The target is an amidohydrolase from Bacillota, possibly a single domain of it.

Target sequence: MVVYTNADFISLNEENLTYSVLVEDKGKIAYIGYNTPLCYRDAKVVDLEGKAVLPAVNDLIPVDCKDAGCAVLAVGESADFAVLDKNILKDPTASVEAVYLKGRDTSKSRFPFFHI

Starting nanobody, numbered sequentially: EVQLVESGGGLVQPGGSLRLSCAASGRFGSLYVMGWYRQAPGKGRELVAGILSRGGTTGYADSVKGRFTISRDNAKNTLYLQMNSLRPEDTAVYYCAFREINLGSPSPDDYLYWGQGTLVTVSS

Backbone model:
């Protein structure tokens, strides 16, 4: 399990909340919130250095996100997210630095496409 | 390709209000950010407000919080900025920006579009 901290986690949930901590366990989001729960104090910590996180969205996902199946950062969802170097709501030049699928950083794969 | 047309700028007295519009046209995906940026003479371009296409998540510069409201009309693909309680320091050229979010592309320049700008002058 991994604790991701120090970023704007833009959840895209119905409340439009931005959080500051996300916990991944076995490829799923175990927690999202504002402070790391004590039960995760022994987990590996990844400091995202003040960056931003969006749910990873496939181009094939329907444009109308009112239906089920829209990507969100929420407990129980797959840990599929993109890390941007800065908050895209503040700076439109924000660049995608990494894409995680099921909690694995796919931008650092040791082998091409076969291991994703 | 995305085209952006801004309107609504003008001359207004301090304490007044203006509403800026930015009409977006063209073909684009479901996940994007639209926003307002401004540039005063001799200064860099700065954030005013941004809004995501999904969920309506917004961000504001501290200097405009509580005075300006960003909103979007999905049916018209139009971005608005309601500016209330205007001050002389709000004087700038206001630019609309459109950034499509594409996780498969490394270059943001191919997905970032700017309008031509609309001048707002706040003067007594």

All structures are computed, and every outcome reflects a predicted interface score rather than a measurement.

What does L31I/G50D do, given that the binder's Leu31 in CDR1 rests against target Val57 and Gly50 in CDR2 grazes target Leu89? The variant ranks far worse than the start and is dropped. No reliable pose emerges, so the cause is uncertain, though a charge beside a hydrophobic residue could be costly.

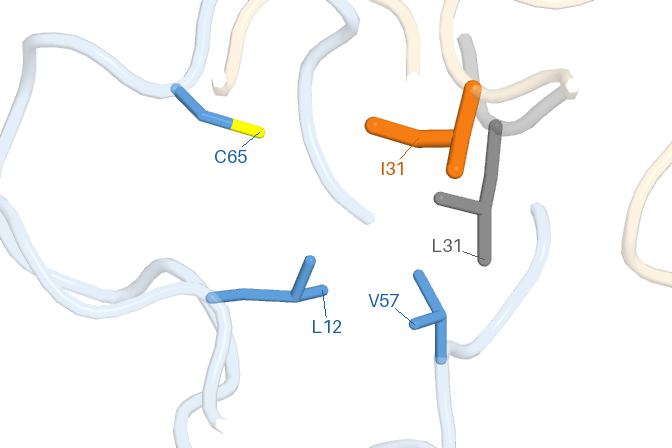
L31I laid onto the earlier pose near target Leu12, Val57 and Cys65, with the old side chain gray, the new orange and the target blue. Here and below, any dashes link polar atoms that lie close in one sampled model; the text counts only contacts that most of the models share.

Does I51V matter, when this CDR2 isoleucine only brushes target Leu89? The ranking is about level, and the starting design stays. Valine keeps the same faint contact, suggesting that the extra methyl group contributes little.

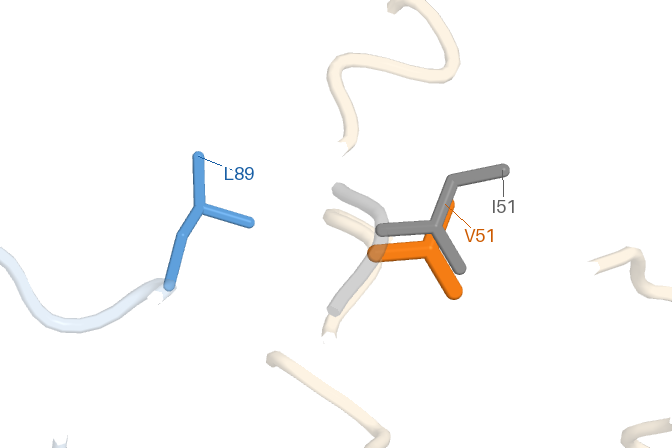
I51V beside target Leu89.

The binder's Ser30 in CDR1 skims target Ile61, while Ile101 in CDR3 lies against target Leu54 and Ile88. What follows from S30E/I101V? Predicted affinity hardly moves, and neither replacement is kept. Glu30 finds no stable partner and the valine only grazes the same two residues, so some loosening here seems tolerable.

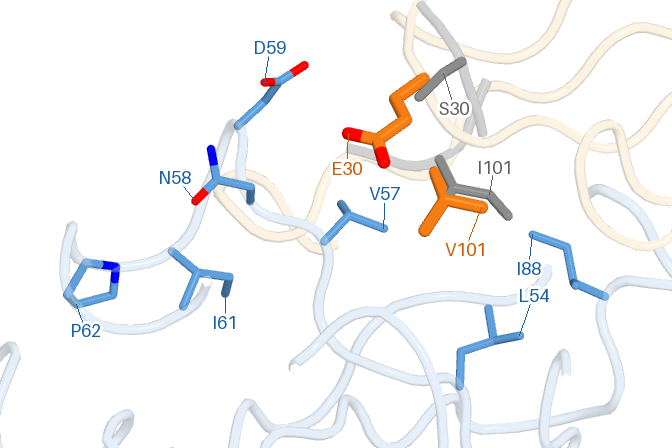
S30E/I101V with target residues including Leu54, Ile61 and Ile88.

How does S30D/G55L fare, with Ser30 lightly touching target Ile61 and the backbone of CDR2's Gly55 hydrogen-bonded to target Asn16? It is inferior by the score and is set aside. The binder cannot be placed with confidence. Leucine may disturb a turn that needs glycine's flexibility, but the aspartate could also be responsible.

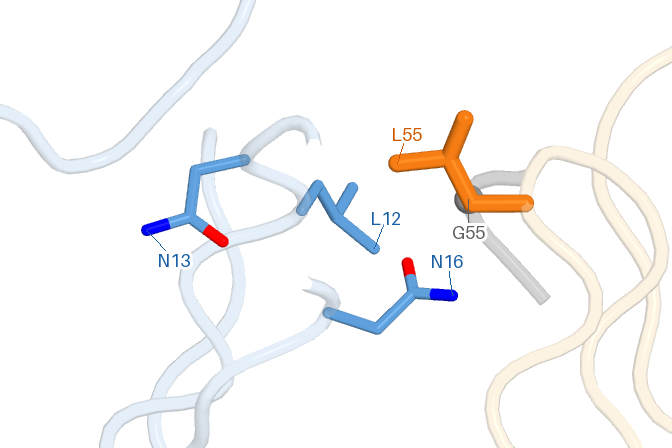
G55L near target Leu12, Asn13 and Asn16.

What if L31F puts an aromatic ring where the binder's leucine meets target Val57? This step ranks better and becomes the best design so far. The pose shifts, bringing the binder's Phe31 and Leu103 against target Leu54, while Val33 leaves target Leu89 and Leu103 leaves target Ala56. The broader side chain probably fills this hydrophobic surface more fully.

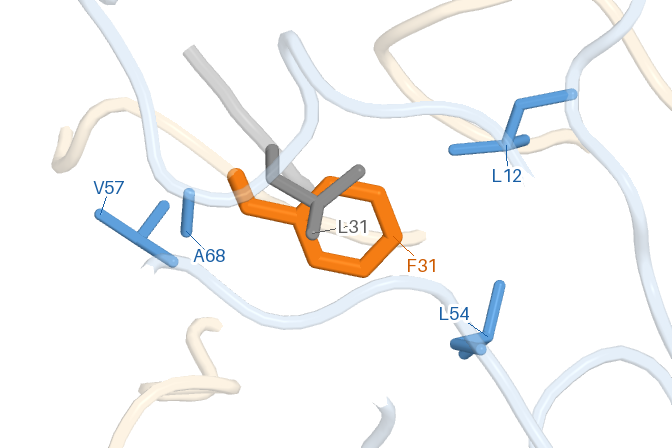
L31F among target Leu12, Leu54, Val57 and Ala68.

Thr58 in CDR2 just reaches target Leu89, and Ser107 in CDR3 just reaches target Ser95 and Val96. What comes of T58L/S107A? Predicted affinity falls sharply, and the pair is discarded. Leu58 settles against target Leu89, but the pose moves. Despite some new contacts, the binder's Leu47, Gly55 and Arg99 lose their holds on target Lys90, Asn16 and Ile88 respectively, which may outweigh the gains.

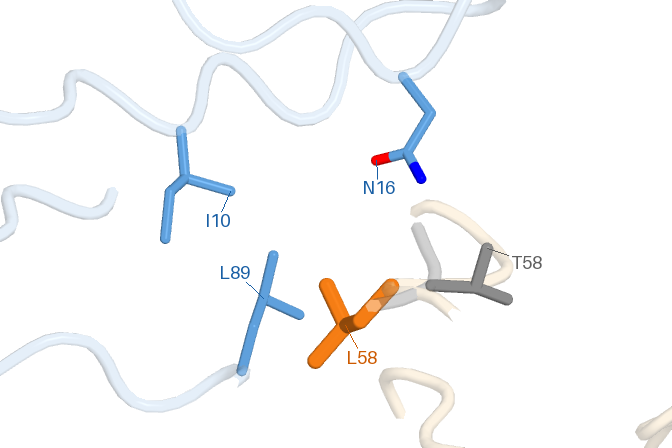
T58L near target Ile10, Asn16 and Leu89.

What does D110W do at a CDR3 position with no lasting target contact? It ranks far worse, so aspartate stays. The tryptophan reaches target Val96, while the binder's Arg99 comes away from target Ile88. Added bulk or the lost charge may unsettle the loop.

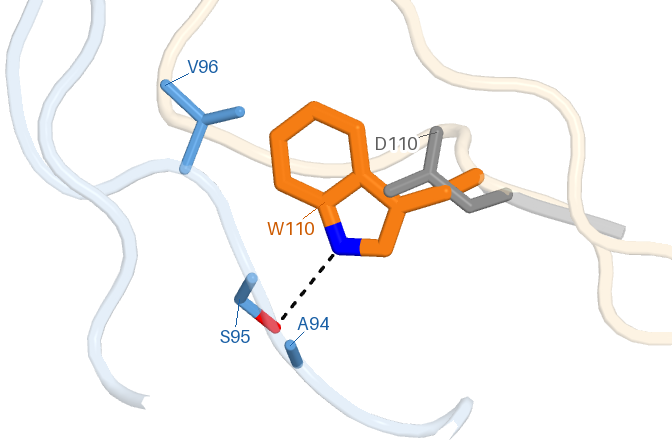
D110W beside target Ala94, Ser95 and Val96.

In CDR3, Ile101 now sits against target Ile88, Ser95 and Val96, and Gly104 brushes target Val57 and Val99. How does I101T/G104Y compare? It is far inferior by the score and is rejected. Thr101 merely grazes target Leu60, as Tyr104 does target Val96, and the binder's Phe31 loses target Leu54. Weaker hydrophobic packing is a plausible cause, though neither replacement is tested alone.

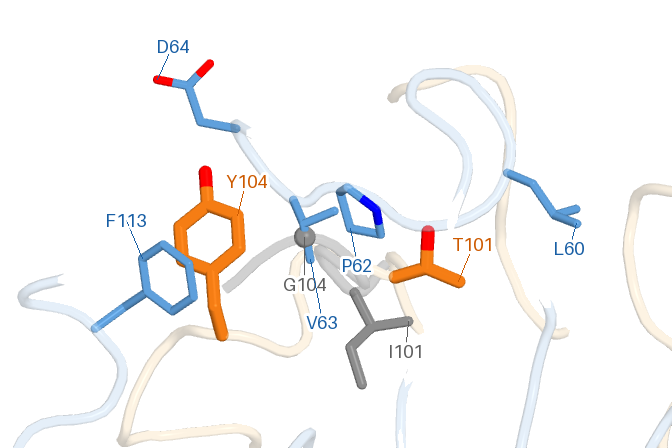
I101T/G104Y, with the old binder laid onto the new pose, near target Leu60, Pro62, Val63 and Phe113.

Val33 in CDR1 contacts target Ile88. Arg99 in CDR3 lies along target Ile88 and Pro92 and hydrogen-bonds to the backbone of target Pro92 and Ala94. What happens with V33I/R99S? Predicted affinity falls steeply, and both original residues remain. In a shifted pose, Ile33 adds target Leu89, but Ser99 only skims target Ile88. Serine is probably too short to replace arginine's packing and hydrogen bonds.

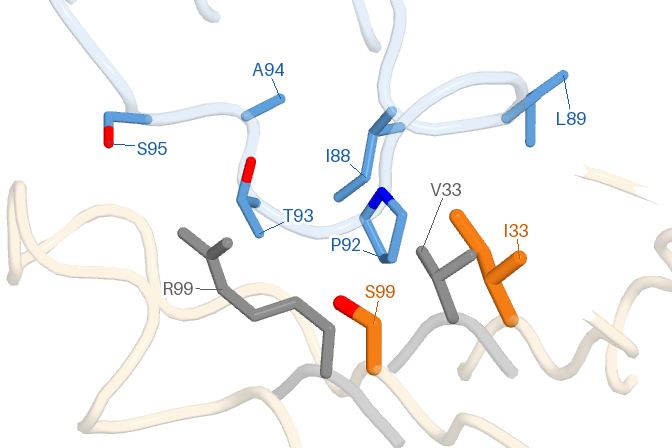
V33I/R99S with target residues including Ile88, Leu89, Pro92 and Ala94.

What does G104L bring, where the binder's glycine lightly touches target Val57 and Val99? The design ranks about the same and is not adopted. Leucine covers target Ala56, Val57 and Asn58, and the binder's Pro106 meets target Val96. There appears to be room for a side chain, although the contacts do not explain why filling it brings no gain.

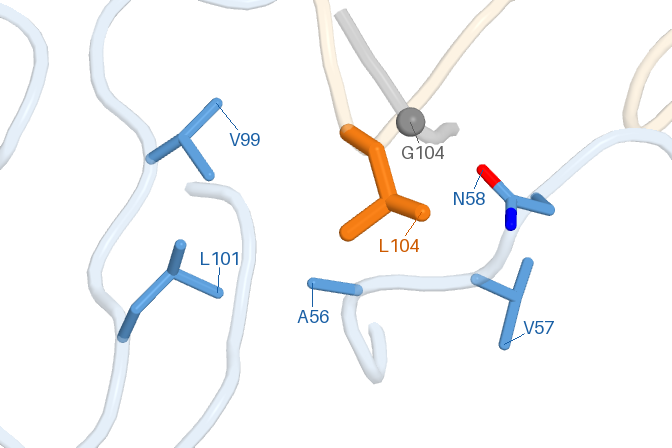
G104L beside target Ala56, Val57 and Asn58.

And G29S/G104R, which changes that same glycine along with Gly29, a CDR1 residue with no steady partner? Predicted affinity rises, making this the best design so far. Arg104 lies against target Ala56 and Asn58 and hydrogen-bonds to the Ala56 backbone, which a leucine side chain cannot do. Ser29 grazes target Asp59, and the binder's Ser30 backbone bonds to that aspartate. The binder's Phe31 also gains target Val57, and its Arg54 bonds to the backbone of target Ile61. The added hydrogen bonds may explain the rise, but the credit cannot be divided between the replacements.

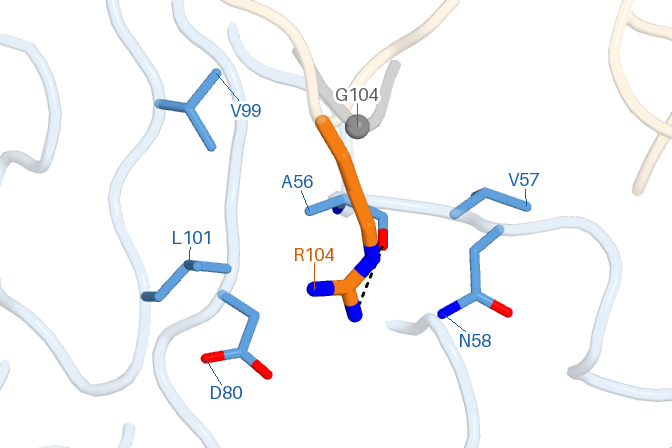
G104R with target residues including Ala56, Asn58 and Asp80.

How does I101W/N102V turn out, when CDR3's Ile101 rests on target Ile88 and Val96 and its neighbor Asn102 just reaches that valine? It ranks far worse and is abandoned. Tryptophan spreads across target Leu54, Val57, Ala82, Leu84, Ile88 and Val96, while Val102 stays peripheral. However, the binder's Ser30 loses its bonds to target Asp59, and Phe31 loses target Leu54. The large ring may win its contacts at CDR1's expense.

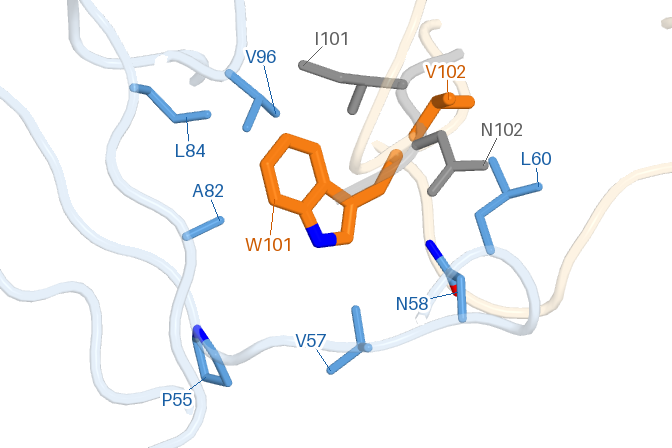
I101W/N102V among target residues including Val57, Ala82, Leu84 and Val96.

Pro106 in CDR3 makes only glancing contact with target Val96, Val99 and Ser107. What is the effect of P106N? Predicted affinity falls a long way, so proline is retained. The new residue's backbone bonds to target Ser95, but the binder's Ser30 and Arg54 lose their hydrogen bonds to target Asp59 and Ile61. Proline's rigidity probably supports a loop shape on which other contacts depend.

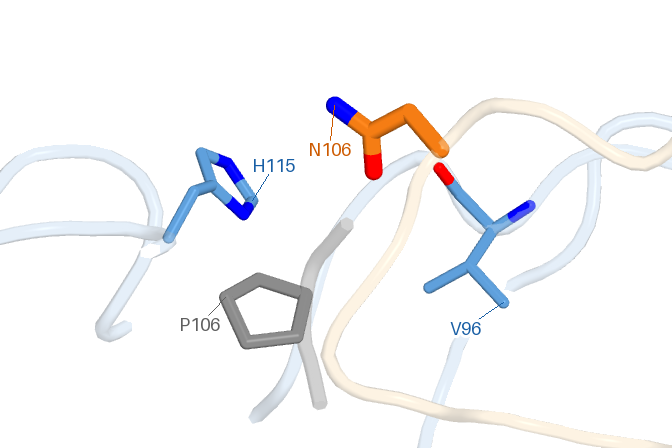
P106N, with the old binder laid onto the new pose, near target Val96 and His115.

What about R104Y/P106G, replacing both that proline and the arginine that engages target Ala56 and Asn58? This step is far inferior by the score and goes no further. Tyr104 leans on target Asn58 and Asp59 without the bond to Ala56, and the binder's Ser30 releases Asp59. Both the missing bonds and a looser loop could contribute.

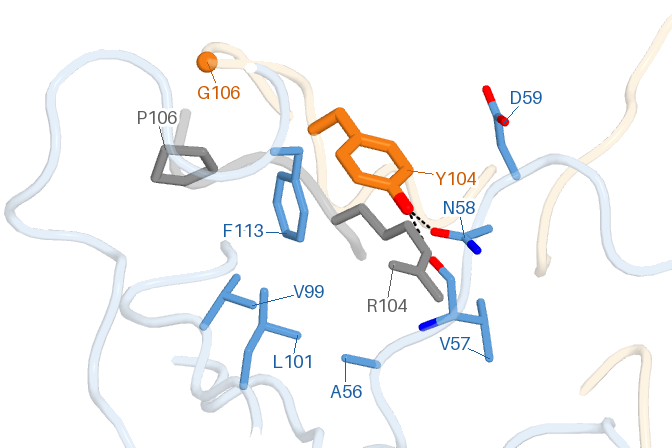
R104Y/P106G near target Ala56, Val57, Asn58 and Asp59.

In CDR2, Leu52 contacts target Leu89, while Arg54 lies across target Val57, Ile61 and Val63 and bonds to the Ile61 backbone. Where does L52I/R54I land? It is superior by the score and becomes the best design so far. Ile52 spans target Leu12 and Leu89, Ile54 keeps both valines, and the binder's Thr57 meets target Asn16. The bonds to target Ile61 and Asp59 disappear, as does Phe31's contact with target Leu54. A closer hydrophobic fit from the pair may more than compensate.

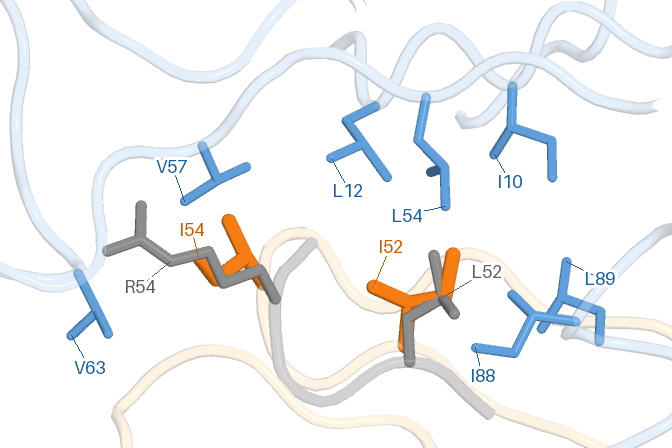
L52I/R54I with target residues including Leu12, Val57, Val63 and Leu89.

What results from L103V, where CDR3's leucine nestles among target Leu54, Ala56, Val57 and Ala82? The variant ranks worse, and leucine stays. The valine contacts target Val99 instead, while the binder's Ile101 loses target Val96 and Arg104 loses target Ala56. Leucine's longer reach seems to anchor its neighbors too.

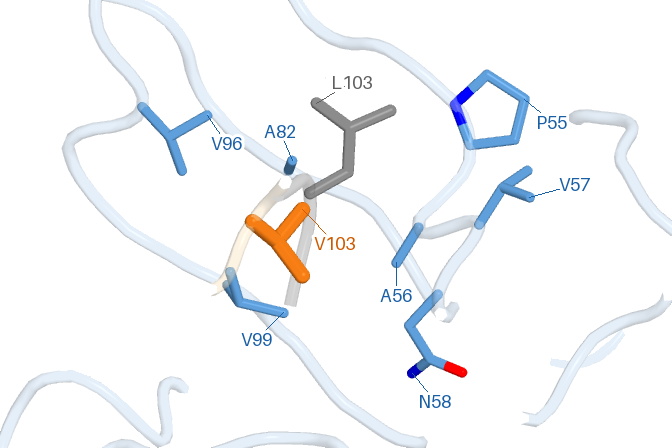
L103V near target Ala56, Val57, Ala82 and Val99.

How does I52W fare, with the CDR2 isoleucine seated against target Leu12 and Leu89? Predicted affinity falls heavily, and the replacement is dropped. There is no dependable pose to inspect, but tryptophan may be too large for a site that accepts leucine and isoleucine.

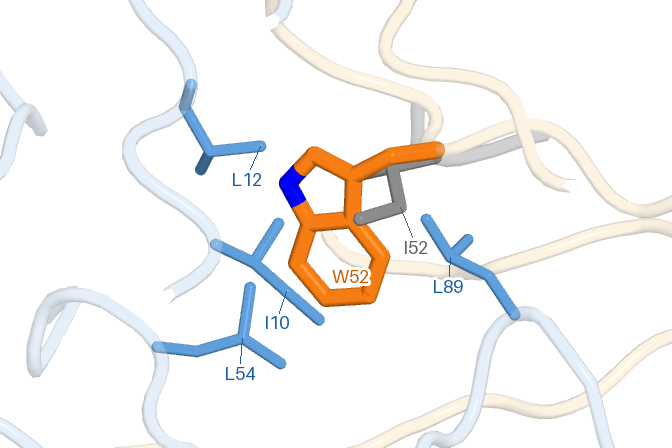
I52W with target Ile10, Leu12, Leu54 and Leu89.

The best design overall carries G29S/L31F/L52I/R54I/G104R. It ranks far better than the start, and its interface is predicted with confidence.

Final sequence: EVQLVESGGGLVQPGGSLRLSCAASGRFSSFYVMGWYRQAPGKGRELVAGIISIGGTTGYADSVKGRFTISRDNAKNTLYLQMNSLRPEDTAVYYCAFREINLRSPSPDDYLYWGQGTLVTVSS

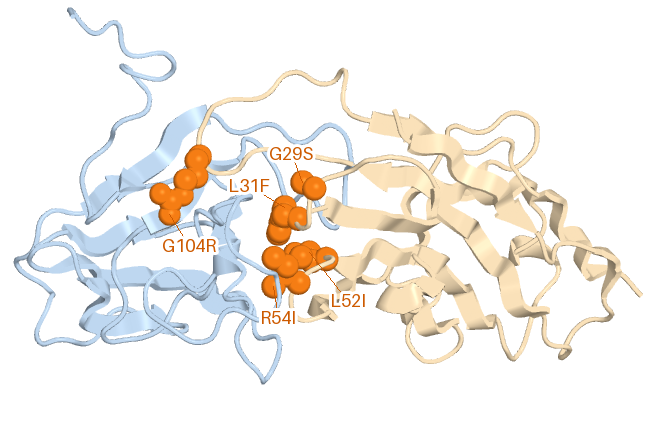
The whole final complex, with the target pale blue, the binder pale orange and side chains that differ from the start as orange spheres.

The predictions favor hydrophobic side chains sized to fit this target's nonpolar surface. The binder's Phe31, Ile54 and Leu103 gather around target Val57, with Leu103 also reaching target Leu54 and Ala82. Ile52 bridges target Leu12 and Leu89, and Val33 and Ile101 cover target Ile88. The binder's Tyr37, Leu112 and Trp114 surround target Pro92 and its Leu47 meets target Lys90, though these positions are never varied.

The favored polar contacts are those of Arg99 and Arg104, long donors that reach the target backbone at Pro92, Ala94 and Ala56, and of Thr57 with target Asn16. The predictions also favor keeping the binder's Pro106 and Asp110, despite their scant contact. They argue against tryptophan at binder positions 52 and 110 and against shortening Leu103. Paired replacements suggest, less firmly, avoiding tryptophan at 101, tyrosine at 104 and serine at 99. Extra contacts tend not to pay when they displace the ones that already position the loops.